Target: DUF2441 domain-containing protein, from Bacillaceae.

Target sequence: MRTFYHLDRRGAIQEGQTLSLRSYSINSPIRAIKDHAQSLFIDGVTPHGNMYINSRGIPDNYSEWFFEYVRRCNFNDRPSRFQSFFSFLSLEELQRFKQKLNINKGTIYVVECQNYFKADMNLLGMPDSPLTMSWLANTYWSGESIKEPKIEPLWECLLTGPVKIIKKI

Starting minibinder: SEAEAFARLPDKFQNNVLVASVMYVPGKLGEDPELAERFARFRSYSREERLAFFRYIDDRYLRRD

Predicted complex (target, then binder):
């Protein structure tokens, strides 16, 4: 059991709450498509996962699904981004995240979780080259970072299993 | 070159790059029967065949010079 810092941008989290996976549904008239899509995450997904399962036209949708494809093929012991709650090991890292994405709203919570995977958010993207896309995904799931002195890693933690909301900051 | 970089990759990474390459041109699967056939079969390809498939996609759809 370890402590993390989570940014709630939706305003739906309360102290004492336990975050967990939820079932999802696919609106398709074709049973084979519905059955296939429902089989991808039998234990459920997070709100993040649900957004990409049911959305169309989101620019990074292909990137998120390609990262999940690589995970299933080569890193199946890593947690899926579609089944993870995102957090940071320190307030400093969370503030760097907010600054980098120009986020000025949301509530910071101290949370507890037993299982996590640390990954460099700088590797998330939609590059112009399939070779670069494959490299980004492979490096991300390896838990490594870009080896360039001018690029400081931005470490996020993918939390799986029950996530307890401890207190508001 | 892109093809030389592709050729040096381990088998599992070559397959990932081929999937990514087709994702960059998704509309072409319905328009190009050769692309569709190769994409349906690529998991059984040798390294030589995978390189040929990568060159097919790269030369036709990804490289612009």
């Amino acid at each position: 059991m370890r402590t993390f810092y989570h940014l709630d941008r939706r305003g739906a989290i309360q102290e004492g709450q336990t975050l967990s996976l939820r079932s999802y549904s696919i609106n398709s008239p074709i049973r084979a498509i519905k059955d296939h899509a429902q089989s991808l995450f039998i234990d459920g997904v997070t709100p993040h996962g649900n957004m990409y399962i049911n959305s169309r036209g989101i620019p990074d949708n292909y990137s998120e699904w390609f990262f999940e494809y690589v995970r299933r093929c080569n890193f199946n012991d890593r947690p899926s981004r579609f089944q993870s709650f995102f957090s940071f090991l320190s307030l400093e890292e969370l503030q760097r995240f907010k600054q980098k994405l120009n986020i000025n709203k949301g509530t910071i919570y101290v949370v507890e979780c037993q299982n996590y995977f640390k990954a460099d958010m700088n590797l998330l993207g939609m590059p112009d080259s399939p070779l670069t896309m494959s490299w980004l995904a492979n490096t991300y799931w390896s838990g490594e970072s870009i080896k360039e002195p001018k690029i400081e890693p931005l470490w996020e933690c993918l939390l799986t299993g029950p996530v307890k909301i401890i207190k508001k900051i | 070159s892109e093809a030389e970089a592709f050729a040096r990759l381990p088998d599992k990474f070559q397959n990932n790059v081929l999937v990514a390459s087709v994702m960059y041109v998704p509309g072409k699967l319905g328009e190009d029967p050769e692309l569709a056939e190769r994409f349906a079969r690529f998991r059984s390809y040798s390294r030589e065949e995978r390189l040929a498939f990568f060159r097919y996609i790269d030369d036709r759809y990804l490289r612009r010079d």

All structures and binding outcomes here are computed predictions, not measurements.

## Variant 1: Y24→M

Y24, on the binder's helix 2, hydrogen-bonds to the backbone of target P127 and lies against target P127, D128, S129, P130 and M133. Checked in silico, Y24→M looks like a large upgrade, and this variant becomes the incumbent.

M24 gives up the hydrogen bond but stays against target D128, S129 and P130. Elsewhere, binder E2 gains a hydrogen bond to target S129, and binder M23 reaches target W65. A flexible methionine probably fits this loop better than a rigid ring, letting nearby residues settle.

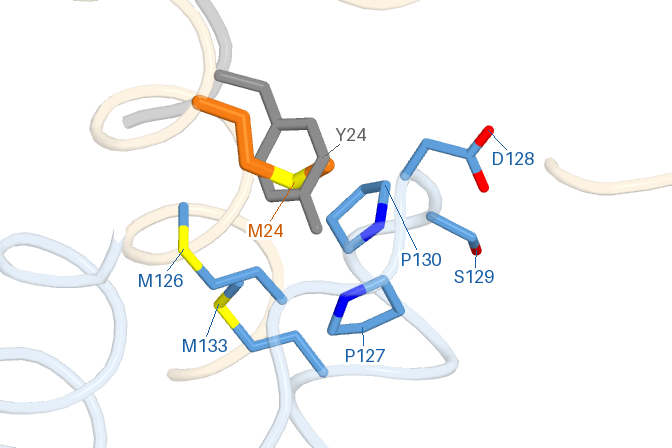
Y24→M beside target M126 to P130 and M133, with the old side chain gray, the new one orange and target residues blue. Only one of the repeated predictions is pictured each time, with dashes for its possible hydrogen bonds; the text counts only contacts that most of the models share.

## Variant 2: L9→Q

Binder L9 sits in a loop and only grazes target L131. Relative to the incumbent, L9→Q is predicted to weaken the association sharply, so leucine stays.

The variant cannot be placed reliably on the target. Such a faint contact does not explain the loss, though leucine may help hold the binder's own helices together in a way polar glutamine cannot.

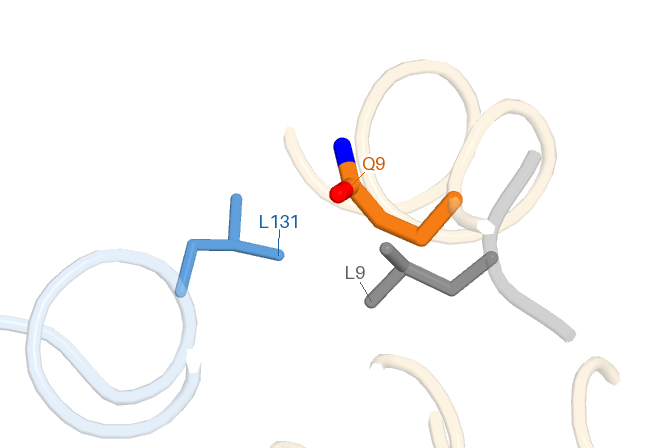
L9→Q, shown with target L131.

## Variant 3: F13→L

F13, on binder helix 2, rests against target N138. Introducing F13→L is expected to leave binding about where it is, and the swap is not carried forward.

L13 makes only glancing contact with target S134 and N138. Since a smaller hydrophobic residue does about as well, the phenyl ring's contact probably contributes little.

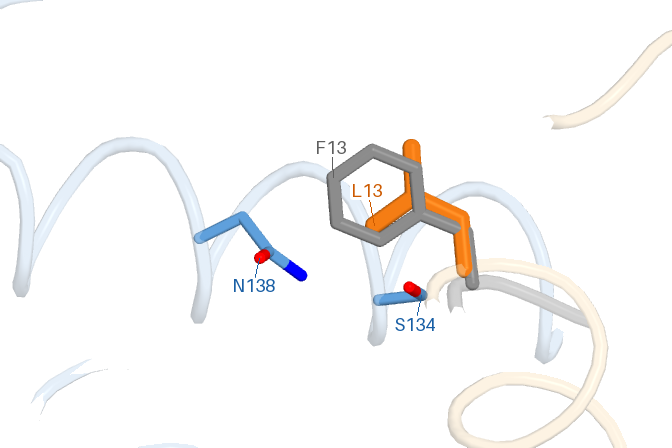
F13→L next to target S134 and N138.

## Variant 4: N16→K

Binder N16, on helix 2, forms a hydrogen bond with target N74. In silico, N16→K looks like a major downgrade, and the incumbent stands.

No dependable bound arrangement emerges. Asparagine's short amide can both donate and accept hydrogen bonds, whereas lysine is longer, charged and only donates, so it probably cannot reproduce the pairing with target N74.

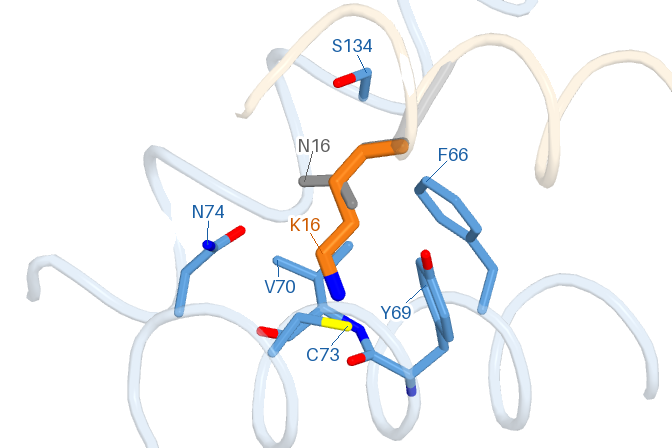
N16→K, overlaid on the incumbent's pose, among target F66, Y69, V70, C73, N74 and S134.

## Variant 5: E2→Y

E2, on binder helix 1, hydrogen-bonds to target S129 and leans on target L131. Compared with the incumbent, E2→Y greatly weakens the modelled association, so glutamate is kept.

The prediction leaves the binder's position uncertain. A likely cause is loss of the carboxylate, a good hydrogen-bond acceptor for serine, whose reach and geometry a bulky phenol does not match.

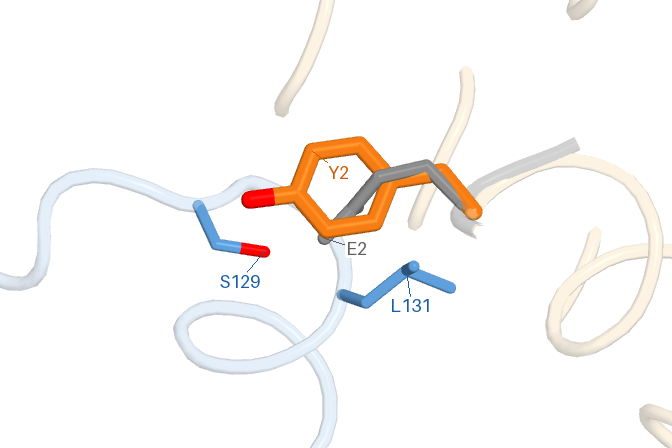
E2→Y alongside target S129 and L131.

## Variant 6: V17→F

Binder V17, on helix 2, nestles against target P130 and L131. Introducing V17→F is predicted to lower binding steeply, and the swap is dropped.

The modelled complex is too uncertain to supply new contacts. Phenylalanine keeps the hydrophobic character that suits proline and leucine, so the trouble is probably size: its ring may hold the helix away from the target.

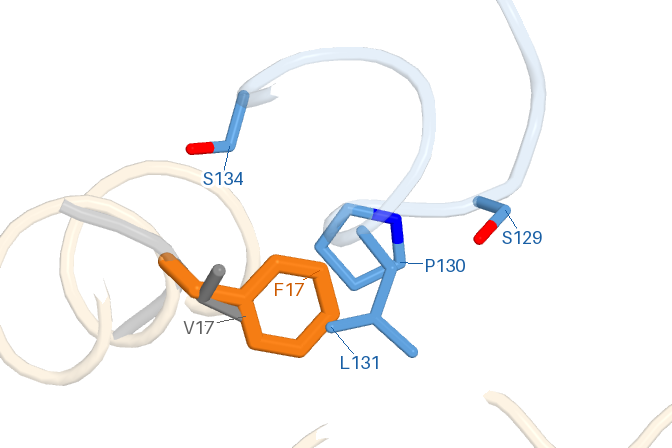
V17→F, superimposed on the incumbent's pose, with target S129, P130, L131 and S134.

## Variant 7: M23→F

M23, on binder helix 2, lies against the target's aromatic cluster of Y62, W65 and F66. Checked computationally, M23→F looks like a wash, so the incumbent keeps methionine.

F23 meets the same aromatic residues, and binder N16 picks up a hydrogen bond to target N138, with no clear net benefit. The cluster seems to accept either a flexible or an aromatic hydrophobic partner.

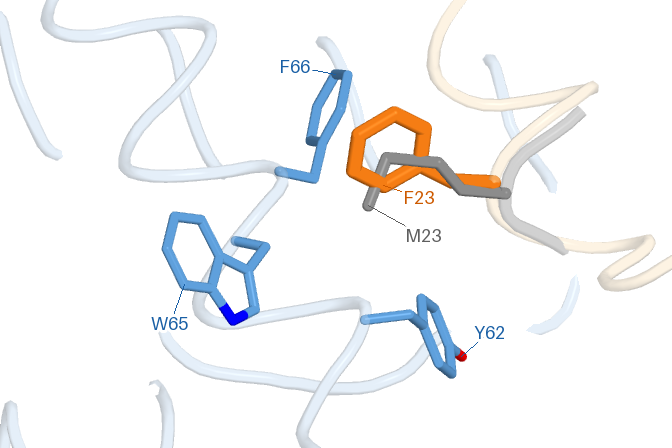
M23→F with target Y62, W65 and F66.

## Variant 8: V17→L

The incumbent's V17 contacts target P130 and L131, and leucine would lengthen it by one carbon. Relative to the incumbent, V17→L severely weakens the predicted association, and valine remains.

The binder finds no convincing placement. Together with V17→F, this suggests a tight space that suits compact, beta-branched valine and leaves little room for even a modest extension.

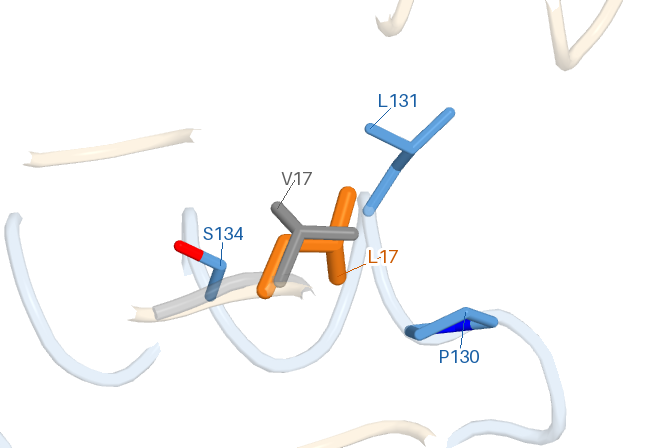
V17→L, overlaid on the incumbent's pose, near target P130, L131 and S134.

## Variant 9: M24→A

Binder M24, carried from variant 1, covers target D128, S129 and P130. Introducing M24→A is expected to cut binding heavily, so methionine stays.

No trustworthy complex is predicted. Alanine is probably too short to cover the target loop, which implies that Y24→M does more than remove an awkward ring: the methionine side chain itself seems to contribute.

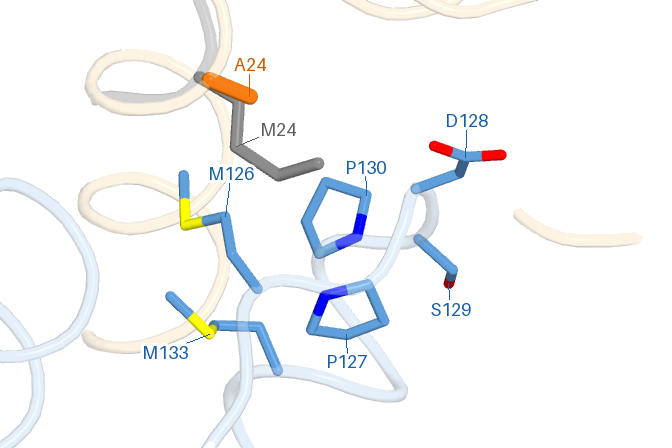
M24→A beside target M126 to P130 and M133.

## Variant 10: R64→H

R64, in the loop at the binder's C-terminus, forms a salt bridge with target D128. In silico, R64→H looks about even with the incumbent and is not adopted.

H64 has no lasting contact with the target. The salt bridge therefore seems dispensable, perhaps because a charge pair on a mobile, water-exposed tail offers little net stabilization.

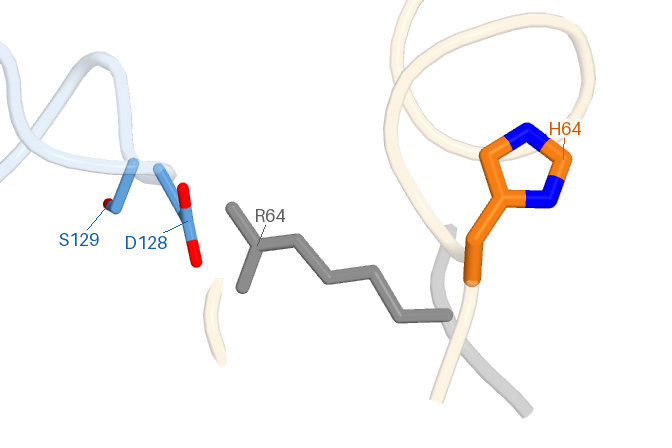
R64→H, shown with target D128 and S129.

## Variant 11: F13→H

Binder F13 still sits against target N138. Measured against the incumbent only by prediction, F13→H strengthens the association, and the new incumbent carries Y24→M/F13→H.

H13 merely brushes target S134 and N138, much as leucine does, so the contacts do not explain the gain. One possibility is that a small polar ring suits the neighborhood of serine and asparagine better than a purely hydrophobic group.

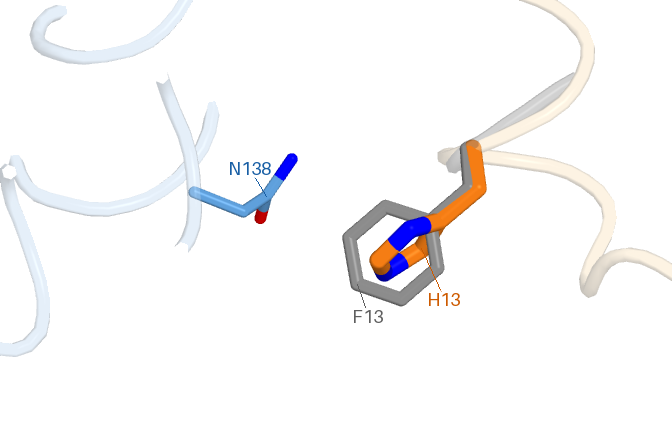
F13→H next to target N138.

## Variant 12: S21→L

S21, on binder helix 2, sits directly against target P130. Introducing S21→L is predicted to lower binding drastically, and serine is retained.

The variant has no well-defined position on the target. Serine probably lets the helix approach the proline ring closely, while leucine's branched bulk would push the surfaces apart.

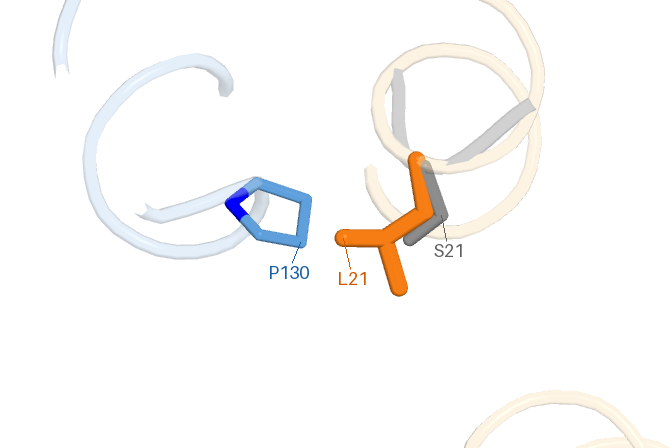
S21→L, superimposed on the incumbent's pose, with target P130.

## Variant 13: H13→N

The incumbent's H13 lightly touches target S134 and N138. Checked in silico, H13→N looks like a downgrade, so histidine stays.

N13 skims the same residues, and again the contacts do not account for the difference. Polarity alone is apparently not enough. With leucine matching phenylalanine and histidine beating both phenylalanine and asparagine, the useful feature may be a ring that is also polar.

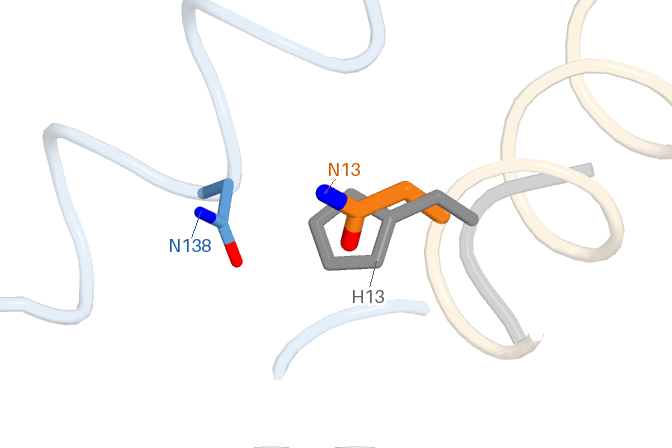
H13→N beside target N138.

## Variant 14: A20→I

Binder A20, on helix 2, is tucked among target F66, P130 and M133. Relative to the incumbent, A20→I leaves the computed association far weaker, and alanine is kept.

No reliable binding mode is found. These surroundings are hydrophobic, but a methyl group probably fills the available space already, leaving isoleucine nowhere to go.

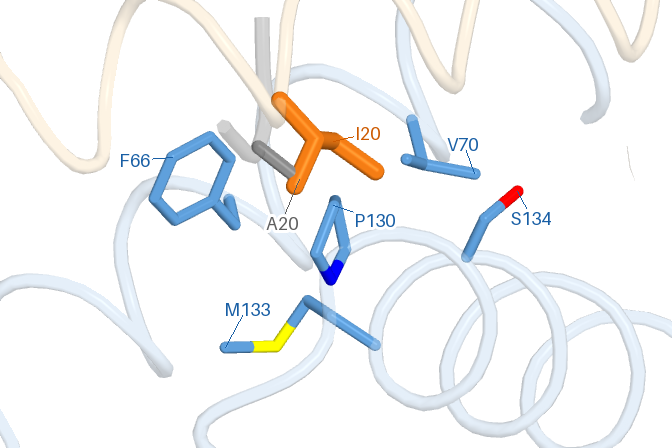
A20→I among target F66, V70, P130, M133 and S134.

## Variant 15: L62→Y

L62, on binder helix 4, contacts target P130. Introducing L62→Y is predicted to raise binding, and the incumbent becomes Y24→M/F13→H/L62→Y.

The binder's new Y62 rests on the same proline and gains no other partner. Aromatic faces often stack favorably against proline rings, so the improvement may come from a better version of an existing contact.

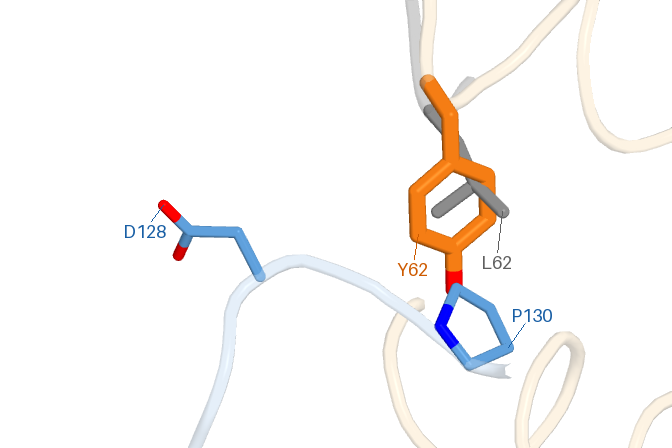
Binder L62→Y with target D128 and P130.

## Variant 16: E2→L

Binder E2 holds its hydrogen bond to target S129 and its contact with target L131. In silico, E2→L looks like a large downgrade, and the incumbent is unchanged.

L2 still touches target L131, but the hydrogen bond is gone. Binder F54 also comes into contact with that leucine, while binder F6 loses it. As with E2→Y, the result suggests that hydrophobic contact cannot replace the pairing of glutamate with target S129.

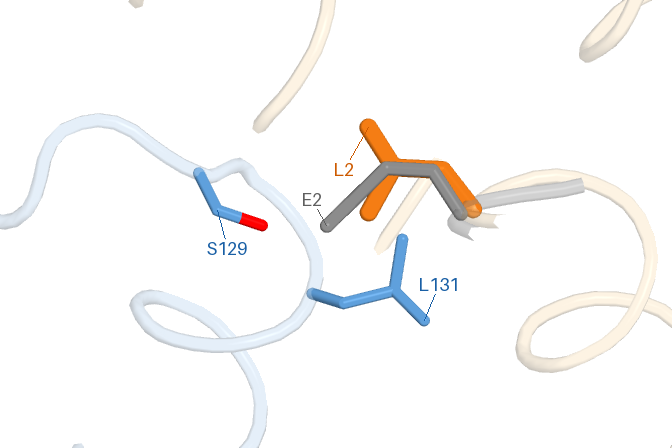
E2→L alongside target S129 and L131.

## The resulting design

The best design overall carries F13→H/Y24→M/L62→Y. It is predicted to bind far better than the starting minibinder, and its interface is modelled with confidence.

Final sequence: SEAEAFARLPDKHQNNVLVASVMMVPGKLGEDPELAERFARFRSYSREERLAFFRYIDDRYYRRD

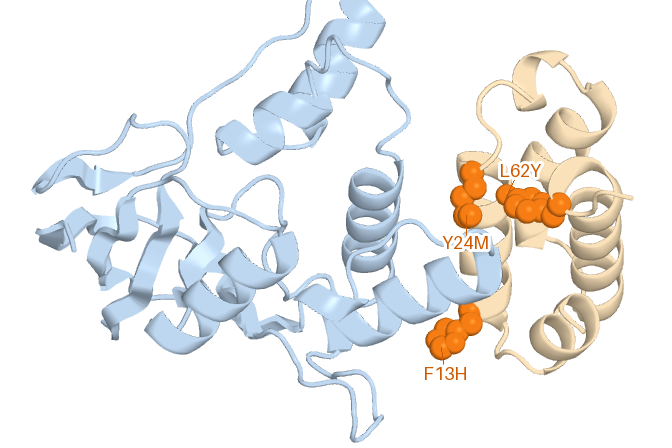
The whole final complex, with the target pale blue, the binder pale orange and the side chains from F13→H/Y24→M/L62→Y as orange spheres.

## What this target wants

The predictions favor a binder whose helix 2 fits closely against target P130, L131 and the aromatic patch around F66. At the center of that fit they favor small side chains: binder V17, A20 and S21. Every enlargement tried at these positions sharply lowers predicted binding, even though the replacements are hydrophobic.

Larger side chains are favored around this center. Binder position 23 takes methionine or phenylalanine against target Y62, W65 and F66. At position 24, methionine does far better than tyrosine or alanine, and in the final design it reaches target Y62, D128, S129, P130 and M133. Tyrosine is preferred to leucine at binder position 62, against target P130. Histidine is the best residue tried at position 13, despite its faint contact.

Among polar contacts, the predictions favor keeping binder E2 paired with target S129 and binder N16 with target N74, while the salt bridge from binder R64 appears optional. Binder F6 on target L131, binder V19 on target F66 and Y69, and the hydrogen bond from binder R43 to target Y69 complete the interface, though no swap tests them.

The changes to avoid, by these predictions, are added bulk at binder positions 17, 20 and 21, alanine at 24, tyrosine or leucine at 2, lysine at 16 and glutamine at 9, a position that matters despite hardly meeting the target.